# Designing a minibinder for ExbD/TolR

The target is the biopolymer transport protein ExbD/TolR from Nannocystis.

Target sequence: MLAGMPRPRALLLGLWLPLLACDSKAVEAQTAHIQALEGRLQRVEAEAAALTARVKLLEDERLRQPPPQPPAGAAANIVVEVTADGLRVGDETVDLDRFQALLRERLVARPDLSLHVKADTSVEYARVIEVMDRAKAAGVAKIAMVADPALKR

Starting binder sequence: REFEVDGYKFKVKEKKEEQLDEDGKLFLYDLELSYENDDGEFIEVDNRFVAYEDEDGYILFYFNYDSIRKMKLKKKVNPPYLFYEIFKKVLQ

A model of the two together, with the target as the first chain:
Amino acid sequence: MLAGMPRPRALLLGLWLPLLACDSKAVEAQTAHIQALEGRLQRVEAEAAALTARVKLLEDERLRQPPPQPPAGAAANIVVEVTADGLRVGDETVDLDRFQALLRERLVARPDLSLHVKADTSVEYARVIEVMDRAKAAGVAKIAMVADPALKR
Amino acid sequence: REFEVDGYKFKVKEKKEEQLDEDGKLFLYDLELSYENDDGEFIEVDNRFVAYEDEDGYILFYFNYDSIRKMKLKKKVNPPYLFYEIFKKVLQ
């Protein structure tokens, strides 16, 4: 890259780029190569951005709880009351196996049903998780925890 | 911000709130929530949920199930009221 441009020095530029006997030709070739690399980089960056957007969309879909959407008609949801002794659905006391089977039956008619979980103040956290595990295993997509502001605990 | 519910410490670093309805009864929350485990370490819980006030005044919390399942709380706590108390603290 020196001003002299003797024939051998003109060939050295491929090196860092610029001082040869055919120095304008070598610079053009190097410039074209750089431009090709820039094009490849732009494509990779565009692909990375598209993948990032795709991952975010999938993450939002996995993490997103849909807004409450009452099913058409009466009895849009199922309420389970969790106690230390068992589960109550409506007037029926059930164990976990019956609870799961009951949910599967209801999901046939209403695939979009919501399960509303109420728990006694004495119920352990793990107990509620177990109920939610069974509901997910039955195929329930919408689970809500219900708080009554009038119950202070 | 830090607070305590039922003997457990929580942190909320960021809160995003979006009203989804015209009547102000349906909100989407996106929280950077963490809780202190038994070893004194704060564990991050990715907690994105919908809160809905129904016509009877009950508050319904729709959570991502996997996020709630990851929380390991040993003390007897009432989960619906635990999350209601967290919700009240977040709104302050």
């Amino acid at each position: 890259m020196l001003a002299g441009m003797p024939r051998p020095r003109a060939l050295l530029l491929g090196l860092w780029l610029p001082l040869l006997a055919c120095d304008s030709k070598a610079v053009e070739a190097q410039t074209a190569h750089i431009q090709a690399l820039e094009g490849r980089l732009q494509r990779v960056e565009a692909e990375a951005a598209a993948l990032t957007a795709r991952v975010k969309l999938l993450e939002d879909e996995r993490l997103r709880q849909p807004p409450p959407q009452p099913p058409a008609g009466a009895a849009a949801n199922i309420v389970v009351e969790v106690t230390a002794d068992g589960l109550r659905v409506g007037d029926e006391t059930v164990d976990l196996d019956r609870f799961q089977a009951l949910l599967r039956e209801r999901l046939v008619a209403r695939p979009d049903l919501s399960l509303h979980v109420k728990a006694d103040t004495s119920v352990e956290y793990a107990r509620v998780i177990e109920v939610m595990d069974r509901a997910k295993a039955a195929g329930v997509a919408k689970i809500a925890m219900v708080a009554d502001p009038a119950l202070k605990r | 911000r830090e607070f305590e519910v039922d003997g457990y410490k929580f942190k909320v670093k960021e809160k995003k709130e979006e009203q989804l309805d015209e009547d102000g009864k349906l909100f989407l929350y996106d929280l950077e929530l963490s809780y202190e485990n038994d070893d004194g370490e704060f564990i991050e819980v990715d907690n994105r949920f919908v809160a809905y006030e129904d016509e009877d005044g009950y508050i319904l919390f729709y959570f991502n199930y996997d996020s709630i399942r990851k929380m390991k709380l040993k003390k007897k706590v009432n989960p619906p009221y635990l999350f209601y108390e967290i919700f009240k603290k977040v709104l302050q």

All structures and binding changes here are computed predictions rather than measurements.

## The binder's sheet

Step 1. Binder Y52, on strand 5, has no steady contact with the target. What does Y52→E do?

Result: The modelled interaction is essentially unchanged. The glutamate only grazes target P70, so this position probably contributes little. The starting binder remains the best design so far.

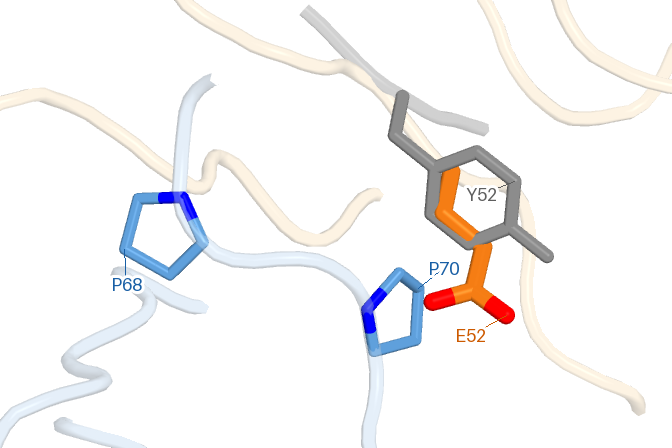
Y52→E near target P68 and P70, with the old side chain gray, the new one orange and target residues blue. Throughout, dashed lines are the polar contacts of just the one model drawn; the text goes by what most predictions agree on, which may be fewer bonds.

Step 2. Binder Y58, on strand 6, rests against target V146 and D148. How does Y58→N fare?

Result: It comes out level in the prediction and is not kept. Asparagine still reaches V146 but loses D148, suggesting that the ring's extra coverage is dispensable.

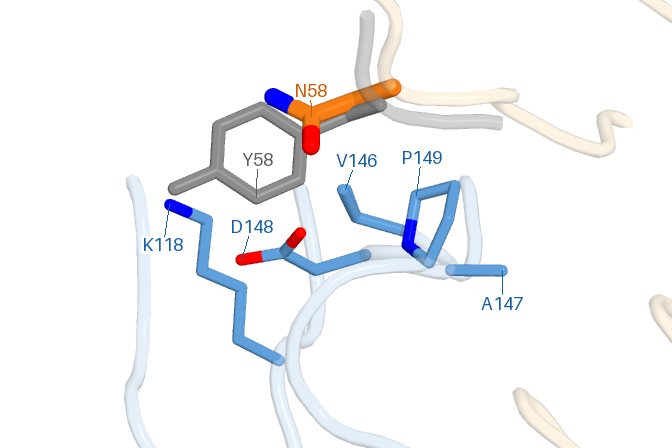
Y58→N with target V146, A147, D148 and P149.

## The helical face and the adjoining strand

Step 3. Binder P79, in helix 2, sits against target Y125, V128 and M145. What follows from P79→I?

Result: The swap is computed to be unfavorable and is dropped. No reliable binding arrangement emerges, so new contacts cannot be described. A bulky, branched side chain may fit poorly among these three residues.

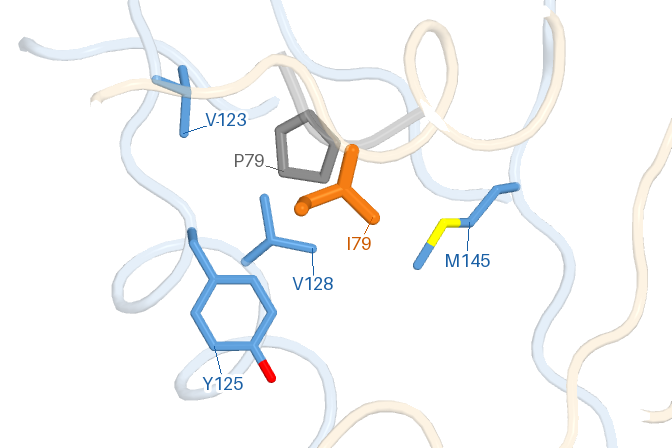
P79→I with target V123, Y125, V128 and M145.

Step 4. Binder I68, in helix 1, hydrogen-bonds through its backbone to target Y125. Does I68→V matter?

Result: The prediction hardly moves, and isoleucine stays. Valine retains the bond and touches target M132. A backbone bond needs no particular side chain, which may explain the tolerance.

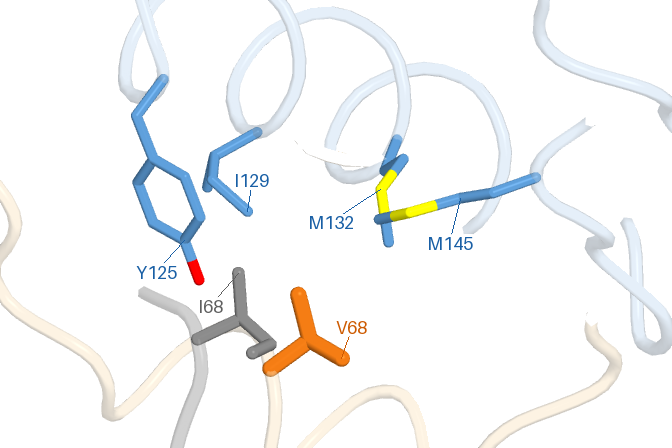
I68→V with target Y125, I129, M132 and M145.

Step 5. Binder L73, in a loop, leans on target Y125. What is the effect of L73→F?

Result: The modelled interaction gets much stronger, making this the best design so far. Phenylalanine contacts the same tyrosine, and its broad ring probably suits that aromatic partner better. Elsewhere, binder I68 gains contact with target I129 and M132, and binder F61 with target A147, so the surrounding fit may also contribute.

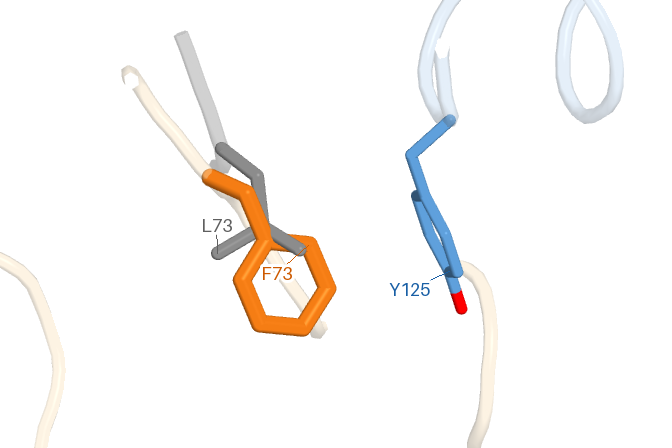
L73→F with target Y125.

Step 6. Binder L60, on strand 6, now lies against target H116 and A144. What happens with L60→F?

Result: This variant comes out behind in the prediction, so leucine stays. The ring touches target P71, H116 and V146 but leaves A144, while binder L26, L28 and V50 lose contacts with target P67 or P70. The added bulk may displace that proline-rich stretch.

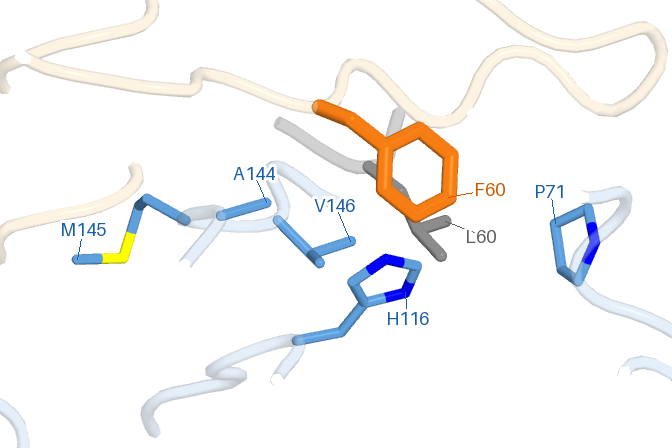
L60→F with target P71, H116, A144 and V146.

Step 7. In the design carrying F73, binder P79 touches target E124, Y125, V128 and M145. How does P79→A compare?

Result: Alanine is predicted to stabilize the complex and joins F73 in the best design so far. It retains all those contacts except E124. Elsewhere, binder D66 forms a salt bridge with target K136, and binder K76 meets target S122. Taken with the isoleucine result, this suggests a tight site that favors a small side chain.

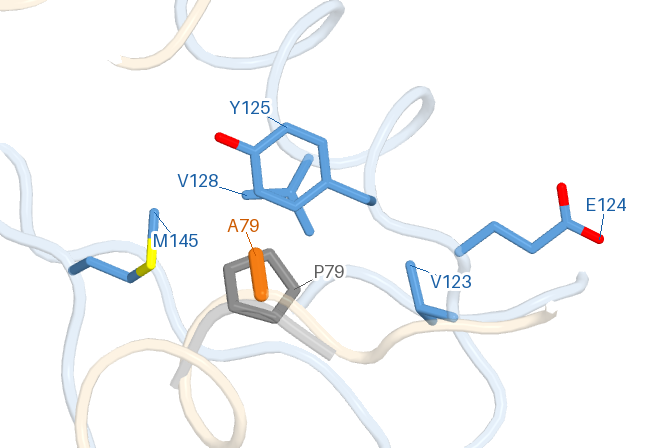
P79→A with target E124, Y125, V128 and M145.

Step 8. Binder N78, just before helix 2, hydrogen-bonds to the backbone of target D120 and touches T121. What does N78→M change?

Result: It is computed to be strongly unfavorable and is discarded. Methionine lies against target S122 and E124 instead, and cannot replace the amide's hydrogen bond. Binder A79 gains a backbone bond to target V123, but binder I68 loses its packing against the target's helix. Asparagine probably helps hold this region in position.

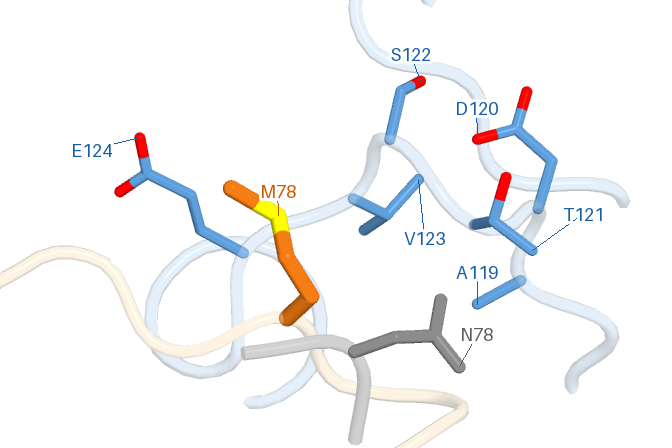
N78→M with target D120, T121, S122 and E124.

## The first and sixth strands

Step 9. Binder R1 begins strand 1 and makes no lasting target contact. Does R1→M make a difference?

Result: The swap is computed to be neutral and is not adopted. Methionine also stays clear of the target, which likely explains why removing the charge matters so little.

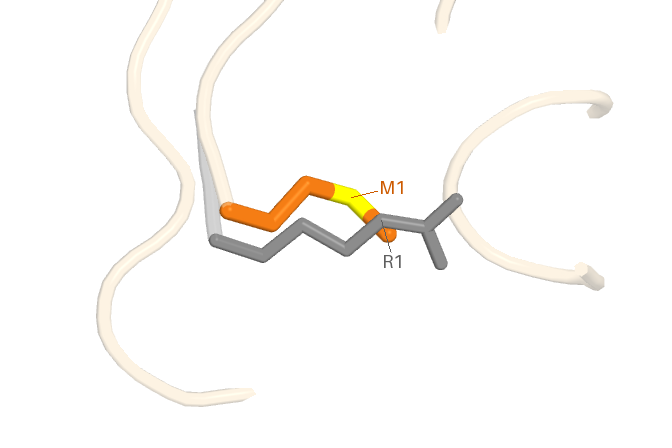
R1→M, with no target residue close enough to be drawn.

Step 10. Binder F61, on strand 6, shares a backbone hydrogen bond with target M145 and touches A147. What comes of F61→W?

Result: The modelled interaction is about as strong as before, and phenylalanine stays. The binder shifts, however, placing tryptophan against target P68, S114, H116, K142 and A144. The strand pairing slips by one residue: binder Y58 and L60 take over the bonds to target A147 and M145 from binder I59 and F61. The new pairing may compensate for the old, so an unchanged outcome need not mean an unchanged structure.

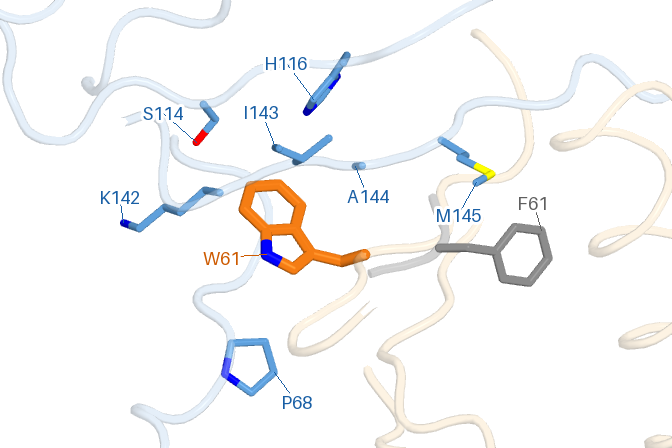
F61→W with target P68, S114, H116, K142 and A144.

## The loops and their neighbors

Step 11. Binder M71, in the loop after helix 1, nestles against target Y125. How does M71→E fare?

Result: It falls far behind in the prediction, and methionine stays. Glutamate makes no steady target contact, and binder I68 loses both its bond to target Y125 and its packing against I129 and M132. A charged group that prefers water probably cannot replace methionine in the nonpolar cluster around the tyrosine.

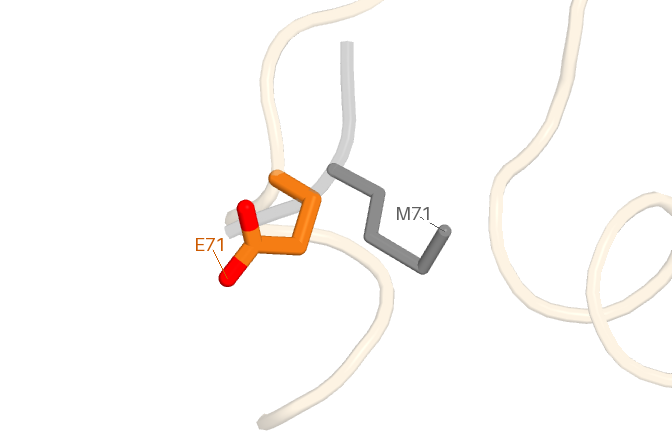
M71→E, with the old binder laid onto the new pose and no target residue close enough to be drawn.

Step 12. Binder F83, in helix 2, contacts both target Y125 and M145. What is the outcome of F83→T?

Result: Threonine is predicted to destabilize the complex greatly and is not kept. It loses Y125 and scarcely reaches M145. The short, polar side chain likely leaves a gap where the ring joined the target's helix to its strand.

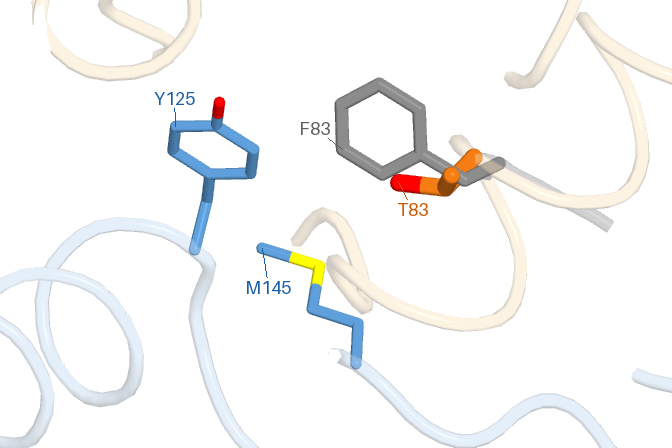
F83→T with target Y125 and M145.

Step 13. Binder R48, on strand 5, only brushes target L63. What does R48→K do?

Result: The two designs come out even in the prediction, so arginine stays. Lysine has no steady target contact. The salt bridge between binder D66 and target K136 also disappears, suggesting that neither interaction counts for much.

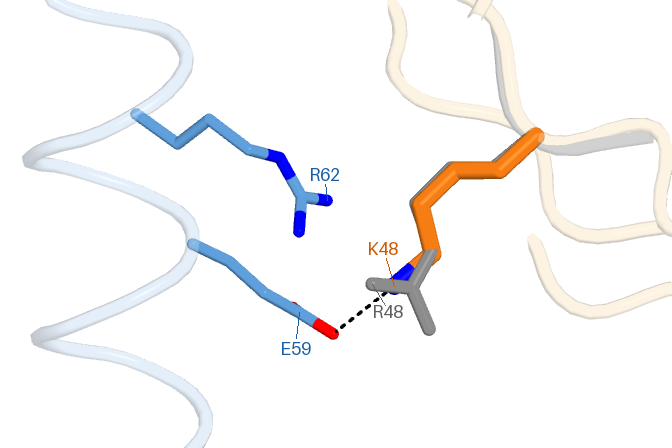
R48→K with target E59 and R62, the old binder laid onto the new pose.

Step 14. Binder Y65, in the loop after strand 6, lies against target M132, D133 and K136. It hydrogen-bonds to the D133 side chain and to the backbones of I129 and D133. What follows from Y65→D?

Result: The swap comes out ahead in the prediction, and D65 joins F73 and A79 in the best design so far. Yet aspartate makes no steady target contact, the bridge from binder D66 to target K136 is lost, and binder R69 now sits near the like-charged K136. The contacts do not explain this gain.

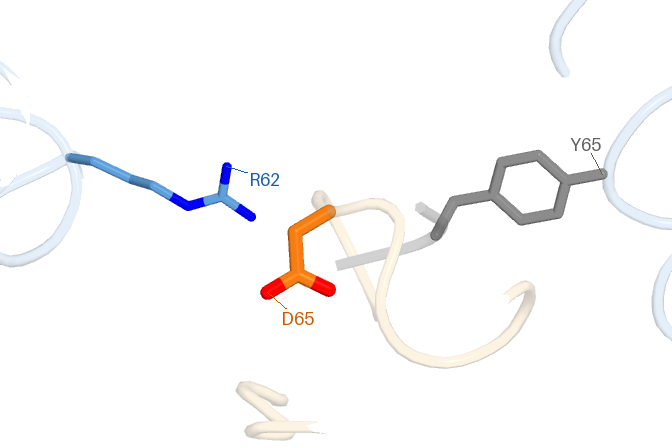
Y65→D with target R62, the old binder laid onto the new pose.

Step 15. Binder F63, in the same loop, touches target M132 and M145. How does F63→Y fare?

Result: The modelled interaction gets weaker, and phenylalanine stays. Tyrosine keeps M132 but loses M145, while binder P80 loses target A147. The added hydroxyl probably suits the nonpolar space between the methionines poorly.

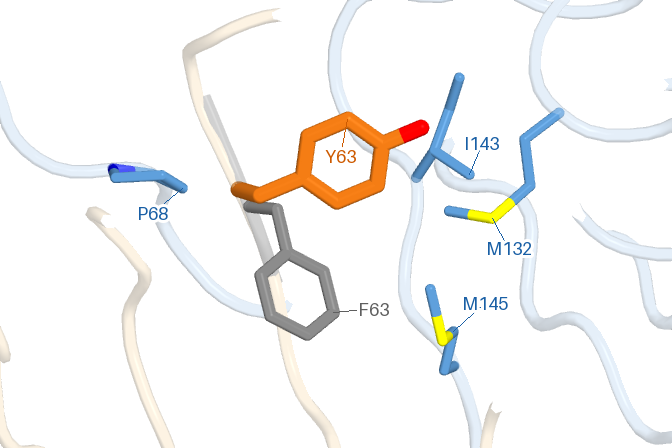
F63→Y with target P68, M132, I143 and M145.

## What the target wants from a binder

The best design overall carries L73→F, P79→A and Y65→D. It comes out far ahead of the start in the prediction, and its interface is modelled with confidence.

Final binder sequence: REFEVDGYKFKVKEKKEEQLDEDGKLFLYDLELSYENDDGEFIEVDNRFVAYEDEDGYILFYFNDDSIRKMKFKKKVNAPYLFYEIFKKVLQ

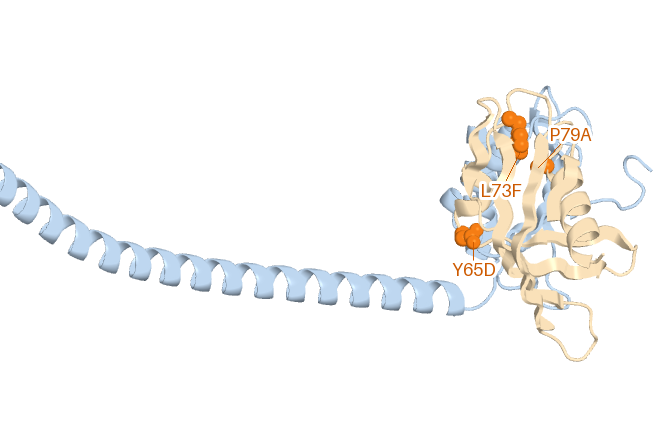
The final complex, with the target pale blue, the binder pale orange and side chains that differ from the start shown as orange spheres.

The predictions favor a binder that pairs with the target's strand and wraps nonpolar side chains around target Y125 and M145. Binder I59 and F61 supply the backbone bonds to target A147 and M145. Binder M71, F73 and F83 surround target Y125, while binder F63 and F83 cover target M145. The preferred side chains are phenylalanine at 63, 73 and 83 and methionine at 71.

Size matters too: the predictions favor small alanine at binder position 79 and leucine over phenylalanine at 60. At 78 they favor asparagine, which can hydrogen-bond to the backbone of target D120. Aspartate is preferred to tyrosine at 65, for reasons that remain unclear.

The changes to avoid, by these predictions, are a charge at binder position 71, a small polar residue at 83, a hydroxyl at 63, extra bulk at 60 or 79, and loss of the amide at 78. Binder positions 1, 48, 52, 58 and 68 tolerate the swaps tried, as does 61, though only with a shift in strand pairing.